The target is a Bacillales toxin of the PemK/MazF family, from a type II toxin-antitoxin system: MKPGEIYDLYFPFKTPIKPGQEMGKIRPALILAVSSSGTALALSLKITGTGPTSEYPYRIPIFFWRDANLDKPSYVELDTEMPIRIISRQYPRGELKPADFNNVLKEYRKYKLG

The starting binder is a nanobody (VHH): DVQLVESGGGLVQPGGSLRLSCAASGFTSDFHYLGWFRQAPGKEREFIGAIGSVLGLIYYADSEQGRFTISRDNSKNTLYLQMNSLRPEDTAVYYCAKSDFLGRLKKDSSAWDYWGQGTLVTVSS

Predicted structure:
Amino acid sequence: MKPGEIYDLYFPFKTPIKPGQEMGKIRPALILAVSSSGTALALSLKITGTGPTSEYPYRIPIFFWRDANLDKPSYVELDTEMPIRIISRQYPRGELKPADFNNVLKEYRKYKLG
Amino acid sequence: DVQLVESGGGLVQPGGSLRLSCAASGFTSDFHYLGWFRQAPGKEREFIGAIGSVLGLIYYADSEQGRFTISRDNSKNTLYLQMNSLRPEDTAVYYCAKSDFLGRLKKDSSAWDYWGQGTLVTVSS
């Protein structure tokens, strides 16, 4: 697991839903950073197919989404930081092109400072 | 078992310089902020600045005027505060702190979970 890779991760829904509905959803997530001390932790950001709105202003487009093995135009949600445990023999579903990953890093830096 | 130990405080004349250190231990690969605060007598803890573990971004209080510099030596797990052009109003106990939050930086001291015991800096003629 390394920065720029995409994994399918489980995200629980924020509020309870009607009986019979799942309590969460599997979504693609971008690995933003991994621990420098070599522990099995990584920091992820959720990927969505829905663009930015006034309620969700921190959605950044992935321009080469097809090359990243995503099946539709997609966005990285900068404000969805989630630490995850790295499990051995886990393979990425895709990886961002360098241009897209560098753009995410640039926008993430602006988001954190801002 | 997060432990933060500040050192380097002391008596210094106005215009002088001082370098504070914070030896950090007991946290492993979590994503966090390390920061400096100070507390003058009769006042609340005041944010000075911080460094984030993600991308190594450095943040300063809006009131800082470029006299203080934050740095981190990851090989020694040590946070530094270089203070220059010190003034009597910089007299305070200086604290090292660590956050448990991952989002945007929170400068309010109540948002920070782990604290050192502090090191006293006295600036007087």

The site combines target strand residues L32 to V34 and L41 to L43, the loop between them, and a helix carrying L105, Y108, R109, Y111, K112 and L113. Numbering runs sequentially along each chain, without an antibody scheme. Below, target residues are marked as such, and all others are the binder's.

All structures and binding effects here are computed predictions, not laboratory measurements. Each mutant is made from and compared with the reference, the best design so far.

Problem: What does L55I+L57R do in CDR2?

Solution: Predicted binding is reduced. In the reference, L55 rests against target L105 and Y108, and L57 against target R109. The mutant cannot be placed reliably. Isoleucine may fit the helix poorly, or arginine may repel its positive charges.

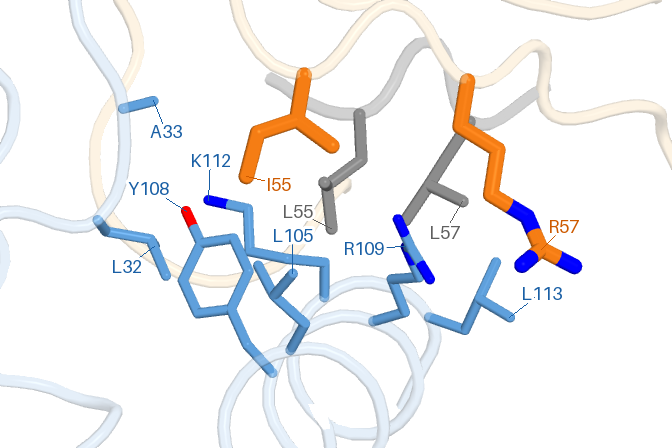
L55I+L57R near target L105, Y108 and R109, with old side chains gray, new ones orange and target residues blue. Throughout, dashed lines are the polar contacts of just the one model drawn; the text follows the consensus of the predictions, so the two can differ.

Problem: How does Y33H fare in CDR1?

Solution: Predicted binding is essentially unchanged. Y33 hydrogen-bonds to target K112, which histidine only grazes, and V54 loses contact with target L43. Neither interaction seems essential. The reference stays.

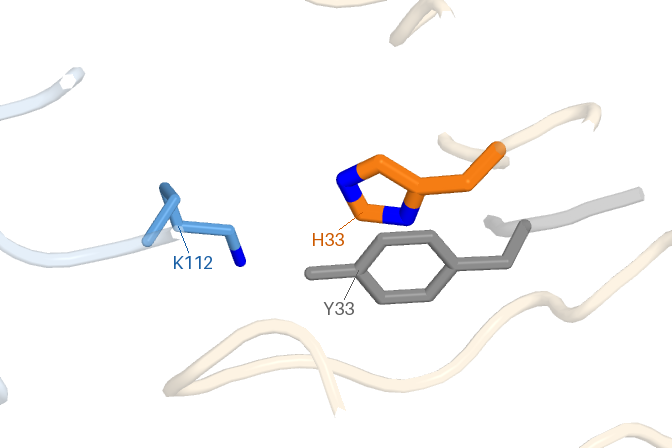
Y33H beside target K112.

Problem: What follows from S29K+F31H+Y33D+R104A, across CDR1 and CDR3?

Solution: Predicted binding is greatly reduced, and no dependable pose emerges. The substitutions remove the hydrogen-bonding side chains of S29, Y33 and R104, and put polar histidine where F31 lies against target V34, L41, A42 and L43. Poorer cover of that hydrophobic patch is one plausible cause.

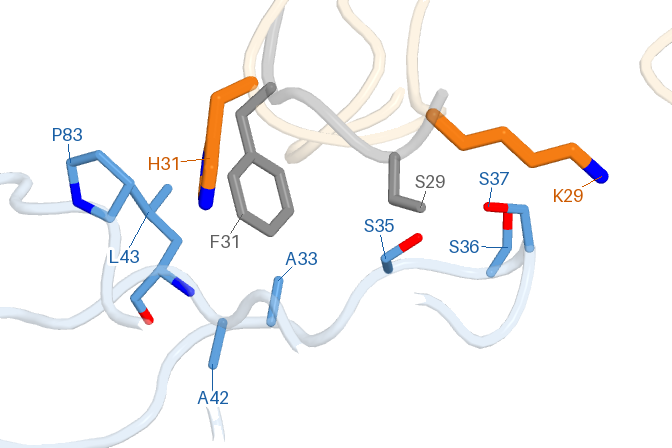
F31H+S29K laid onto the reference pose, near target S35, A42 and L43.

Problem: What is the effect of Y33R+L57I+L102Q+G103L, spanning all three CDRs?

Solution: This mutant greatly reduces predicted binding. In the reference, Y33 and the backbones of L102 and G103 hydrogen-bond to target K112. The new pose is uncertain, but an added positive charge and an altered CDR3 could disturb that arrangement.

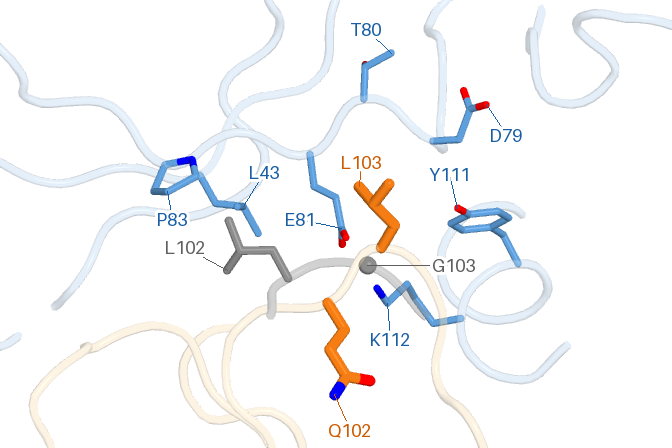
G103L+L102Q near target E81, P83 and K112.

Problem: What happens with S29G+G103I, in CDR1 and CDR3?

Solution: It leaves predicted binding about the same. Hydrogen bonds from S29 to target S35 and T39 disappear, as do those from positions 33 and 103 to target K112. New packing, including V54 on target A33 and F101 on target Y108, may compensate. Neither substitution is kept.

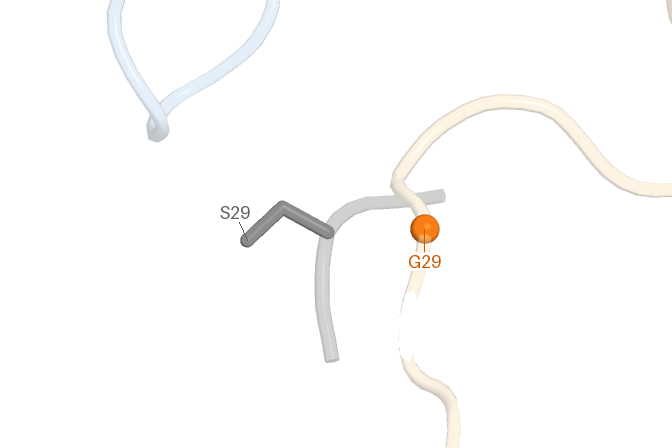
S29G, with the old binder laid onto the new pose and no target residue close enough to draw.

Problem: How does V54L+G103Q, in CDR2 and CDR3, compare?

Solution: Predicted binding is reduced. V54 touches target L43 in the reference, and the G103 backbone bonds to target K112. Both replacements are larger, but without a trustworthy pose, crowding is only a guess.

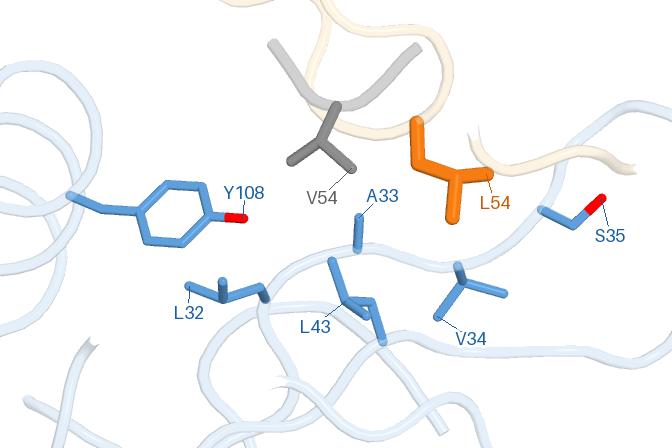
V54L near target A33, L43 and Y108.

Problem: What does G103Y do alone?

Solution: It reduces predicted binding and leaves the pose uncertain. Tyrosine may hinder the backbone's approach to target K112. Since isoleucine is tolerated here alongside S29G, glycine is evidently not the only option.

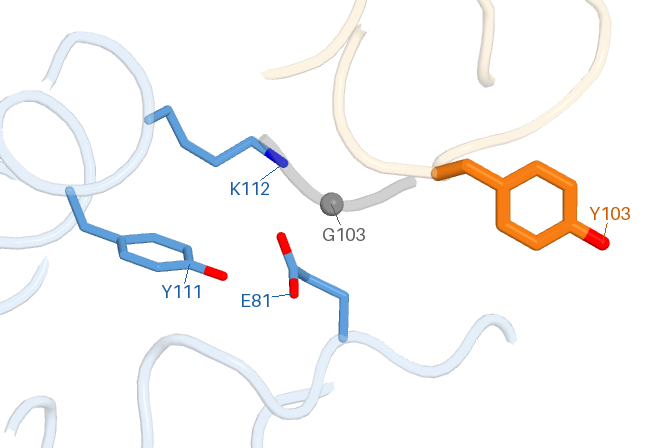
G103Y near target E81, Y111 and K112.

Problem: What comes of R104P in CDR3?

Solution: Predicted binding is improved. Proline gives up arginine's hydrogen bonds to target Y58 and the target Y111 backbone, yet still lies against target Y111 and K112. L102 leaves target P83, while F101 gains packing on target L43 and K112 and a backbone hydrogen bond to the latter. Proline restricts the backbone and may hold CDR3 in a suitable shape. This mutant becomes the reference.

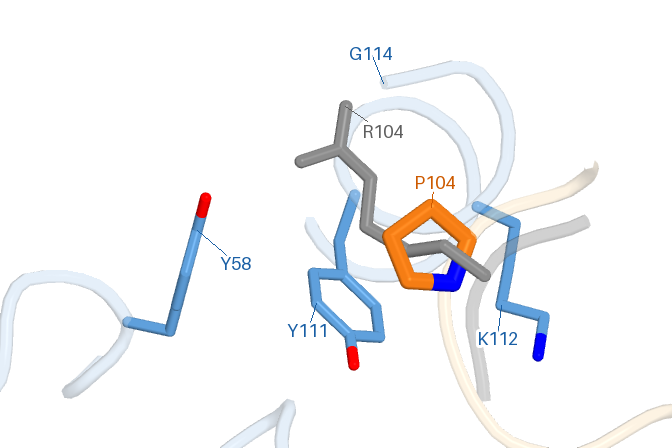
R104P near target Y58, Y111 and K112.

Problem: How does T28P+L105I, in CDR1 and CDR3, perform?

Solution: The pair improves predicted binding. Position 28 has no steady contact before or after, position 105 keeps its backbone hydrogen bond with target K112, and D30 loses its bonds to target S35 and S37. The contacts do not explain the gain. Both substitutions are carried forward.

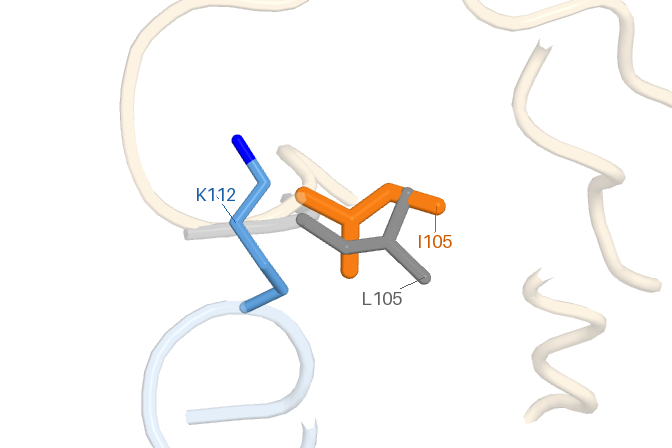
Binder L105I beside target K112.

Problem: What results from Y59I+F101E+L102D+P104M, in CDR2 and CDR3?

Solution: Predicted binding is sharply reduced. I59 still meets target L113, and M104 reaches target Y58, Y111 and G114. However, F101's contacts with target L43 and K112 and L102's with target E81 fade, and both acidic replacements merely brush target E81 and K112. Repulsion from that glutamate may contribute, as may losing proline.

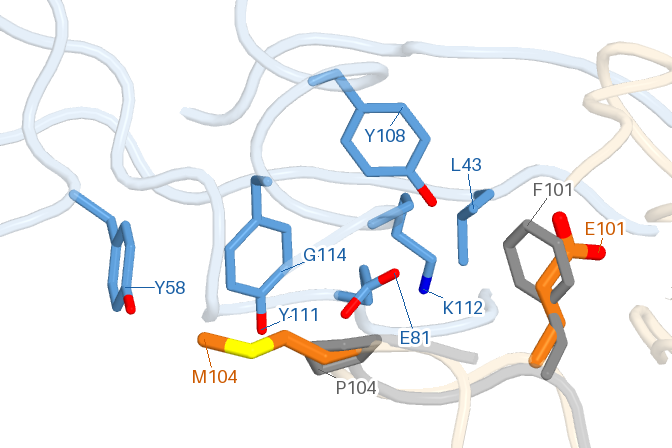
P104M+F101E near target Y58, E81, Y111 and K112.

Problem: What about F101A+P104T in CDR3?

Solution: Here predicted binding is reduced. Alanine keeps none of F101's steady contacts, while threonine retains proline's partners and adds target G114. Either lost ring packing or a looser loop could be responsible.

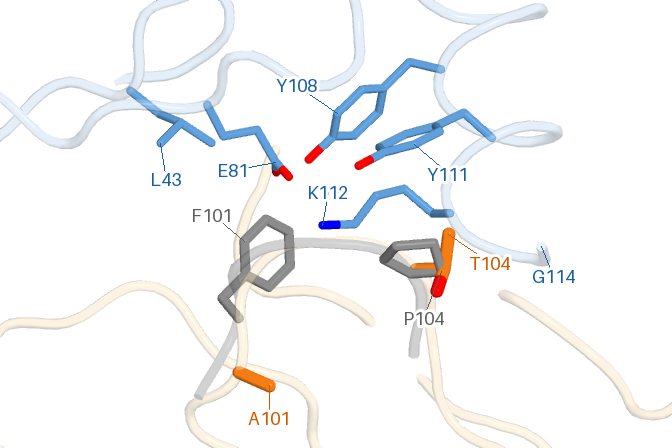
P104T+F101A near target L43, Y111 and K112.

Problem: What does V54Y+L55F+L57W+F101N do, in CDR2 and CDR3?

Solution: Predicted binding is roughly unchanged. The aromatics spread across the site: Y54 adds target L43, F55 adds target L32, A33 and L105, and W57 meets target Y108 and R109. Meanwhile N101 makes no steady contact, and F31 loses target L41 and A42. Gains and losses may cancel, and the reference stays.

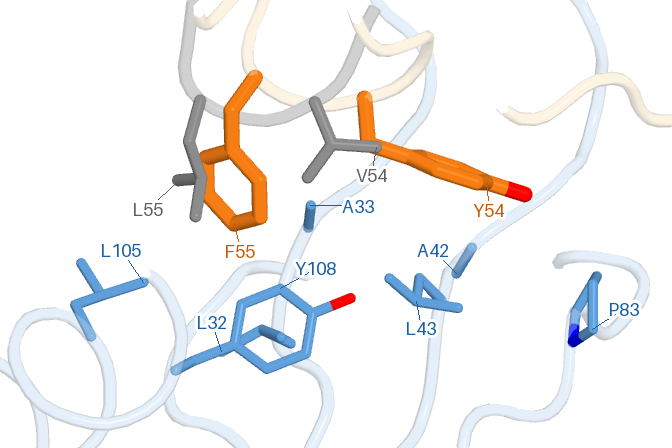
L55F+V54Y near target L32, A33, L43 and Y108.

Problem: How does Y59F+F101L, in CDR2 and CDR3, turn out?

Solution: There is no appreciable change in predicted binding. F59 keeps target L113 and adds target K112, to which Y33 bonds again, while L101 has no stable partner. The F101 ring thus appears dispensable in this setting. The mutant is not adopted.

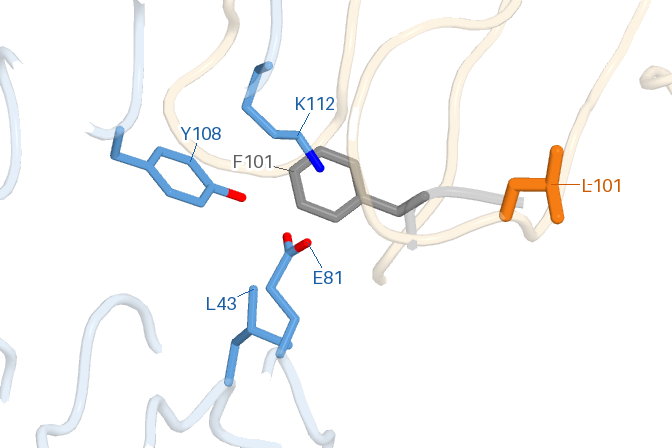
F101L near target L43, Y108 and K112.

Problem: What happens with S53W+P104R, in the same two loops?

Solution: Predicted binding is reduced. W53 reaches target A33, V34 and S35, where serine has no steady contact, and R104 recovers its earlier hydrogen bonds. But the backbones of F101 and I105 lose their bonds to target K112, suggesting that CDR3 geometry matters more than the added contacts.

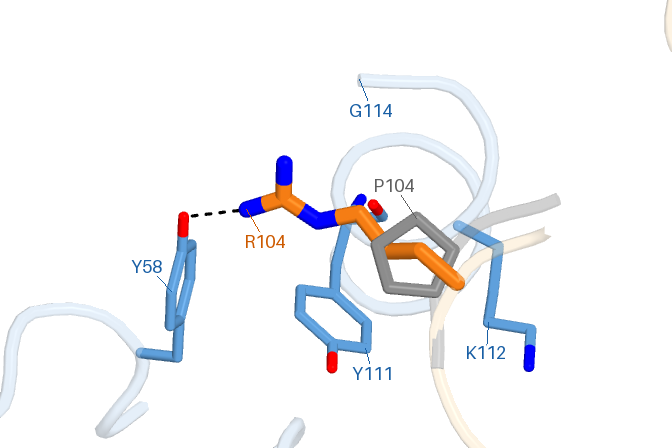
P104R near target Y58, Y111 and K112.

Problem: What is the effect of V54Y+L55F in CDR2?

Solution: Predicted binding is improved. Whereas L55 touches only target Y108, F55 spans target L32, A33, L43, L105 and Y108, and its backbone bonds to target R109. Y54 keeps target A33 and hydrogen-bonds to the target S36 backbone, while D30 and Y33 regain their bonds. The larger rings probably fill the hydrophobic surface between strands and helix more fully, though neither is tested alone. Both enter the reference.

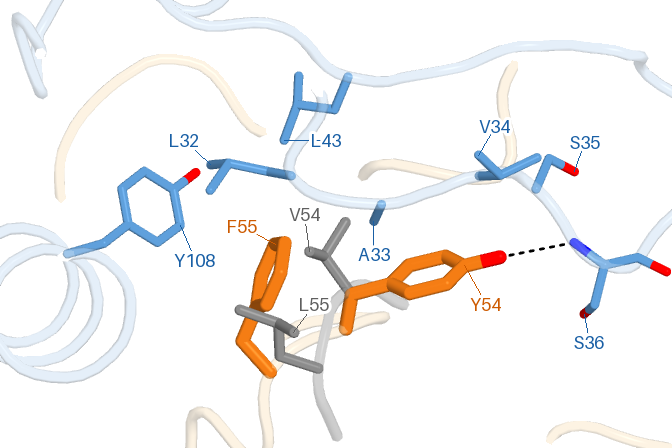
L55F+V54Y near target L32, A33, S36 and Y108.

Problem: How does F55G+G103Y, in CDR2 and CDR3, fare?

Solution: Predicted binding is greatly reduced, with no reliable placement. Glycine removes the broadly packed F55 ring, and G103Y, already unfavorable alone, alters a residue whose backbone bonds to target E81 and K112. Both may contribute.

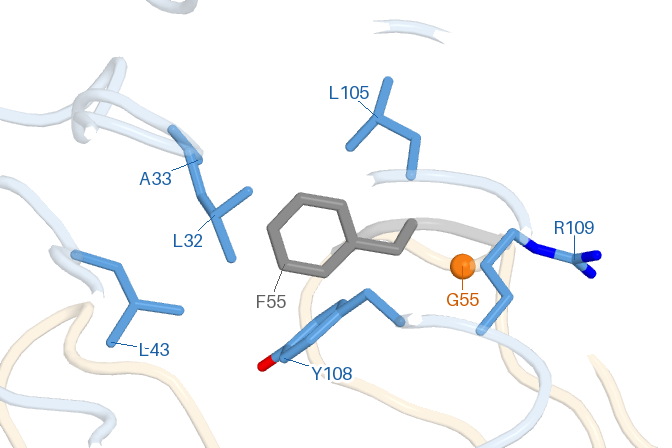
F55G laid onto the reference pose, near target L32, L43, L105 and Y108.

Problem: What does F55A do by itself?

Solution: It greatly reduces predicted binding. Alanine holds none of phenylalanine's contacts with the strands or helix, and new packing elsewhere, such as Y54 on target L43, does not make up the loss. A methyl group seems too small to anchor CDR2 here.

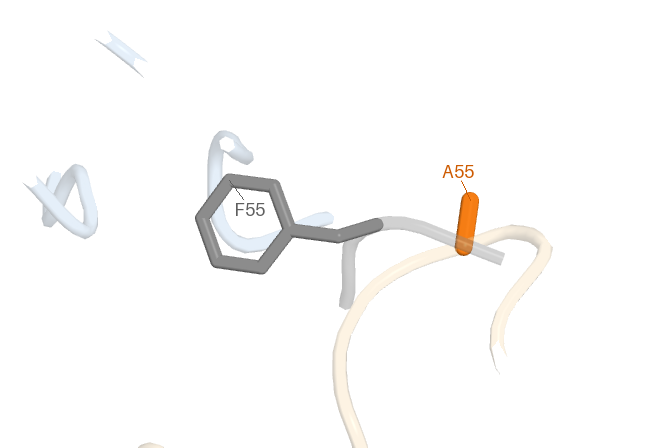
F55A, with the old binder laid onto the new pose and no target residue close enough to draw.

Problem: What follows from L57W+S99Q, in CDR2 and CDR3?

Solution: Predicted binding stays about level. W57 keeps target R109 but trades target K112 and L113 for target L105 and Y108. F55 loses target A33 and its bond to target R109, and position 99 has no steady contact either way. The exchange looks even, and the reference stands.

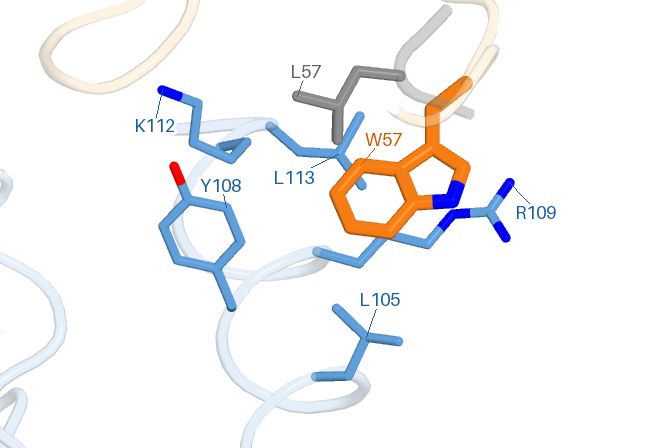
L57W near target L105, Y108, R109 and L113.

Problem: What comes of Y33T+G52V+L57W+F101R, across all three CDRs?

Solution: Together they improve predicted binding. V52 adds packing against target K112, and W57 lies along target Y108, R109 and L113. T33 and R101 only skim target K112, giving up their predecessors' hydrogen bonds, while new ones link P28, D30 and Y54 to target T39, S35 and V34, respectively. A closer fit of CDR1 and CDR2 may explain the gain, but no single substitution can be credited. All four are kept.

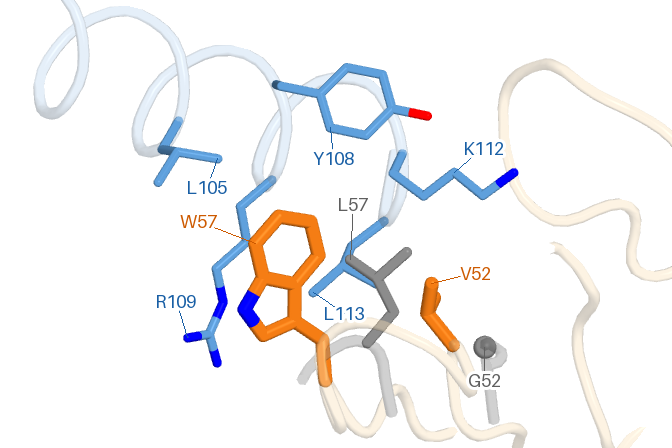
L57W+G52V near target Y108, R109, K112 and L113.

The best design overall carries T28P+Y33T+G52V+V54Y+L55F+L57W+F101R+R104P+L105I, with a confidently modelled interface and predicted binding greatly improved over the start: DVQLVESGGGLVQPGGSLRLSCAASGFPSDFHTLGWFRQAPGKEREFIGAIVSYFGWIYYADSEQGRFTISRDNSKNTLYLQMNSLRPEDTAVYYCAKSDRLGPIKKDSSAWDYWGQGTLVTVSS

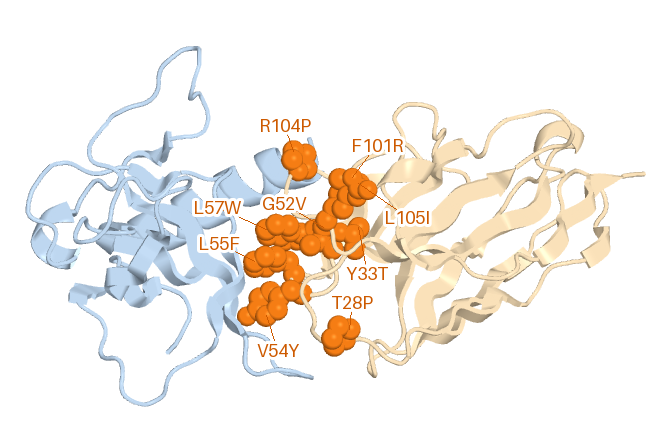
The final complex, with the target pale blue, the binder pale orange and side chains that differ from the start as orange spheres.

Against this target, the predictions favor hydrophobic cover of the strands and helix. The clearest case is phenylalanine at 55, against target L32, L105 and Y108. F31 and Y54 cover the strands, while V52, W57 and Y59 line the helix, although their individual contributions are not isolated. At the polar edge, D30 and the P28 backbone hydrogen-bond to the target loop.

In CDR3, the predictions favor proline at 104 against target Y111, leucine at 102 against target E81 and P83, and backbone hydrogen bonds from G103 and I105 to target K112. Positions 33 and 101 accept several side chains. The predictions argue against a tiny residue at 55, tyrosine at 103 and replacing P104. Less certainly, since the evidence comes from combined substitutions, they also disfavor a polar residue at 31 and acidic residues at 101 and 102, beside target E81.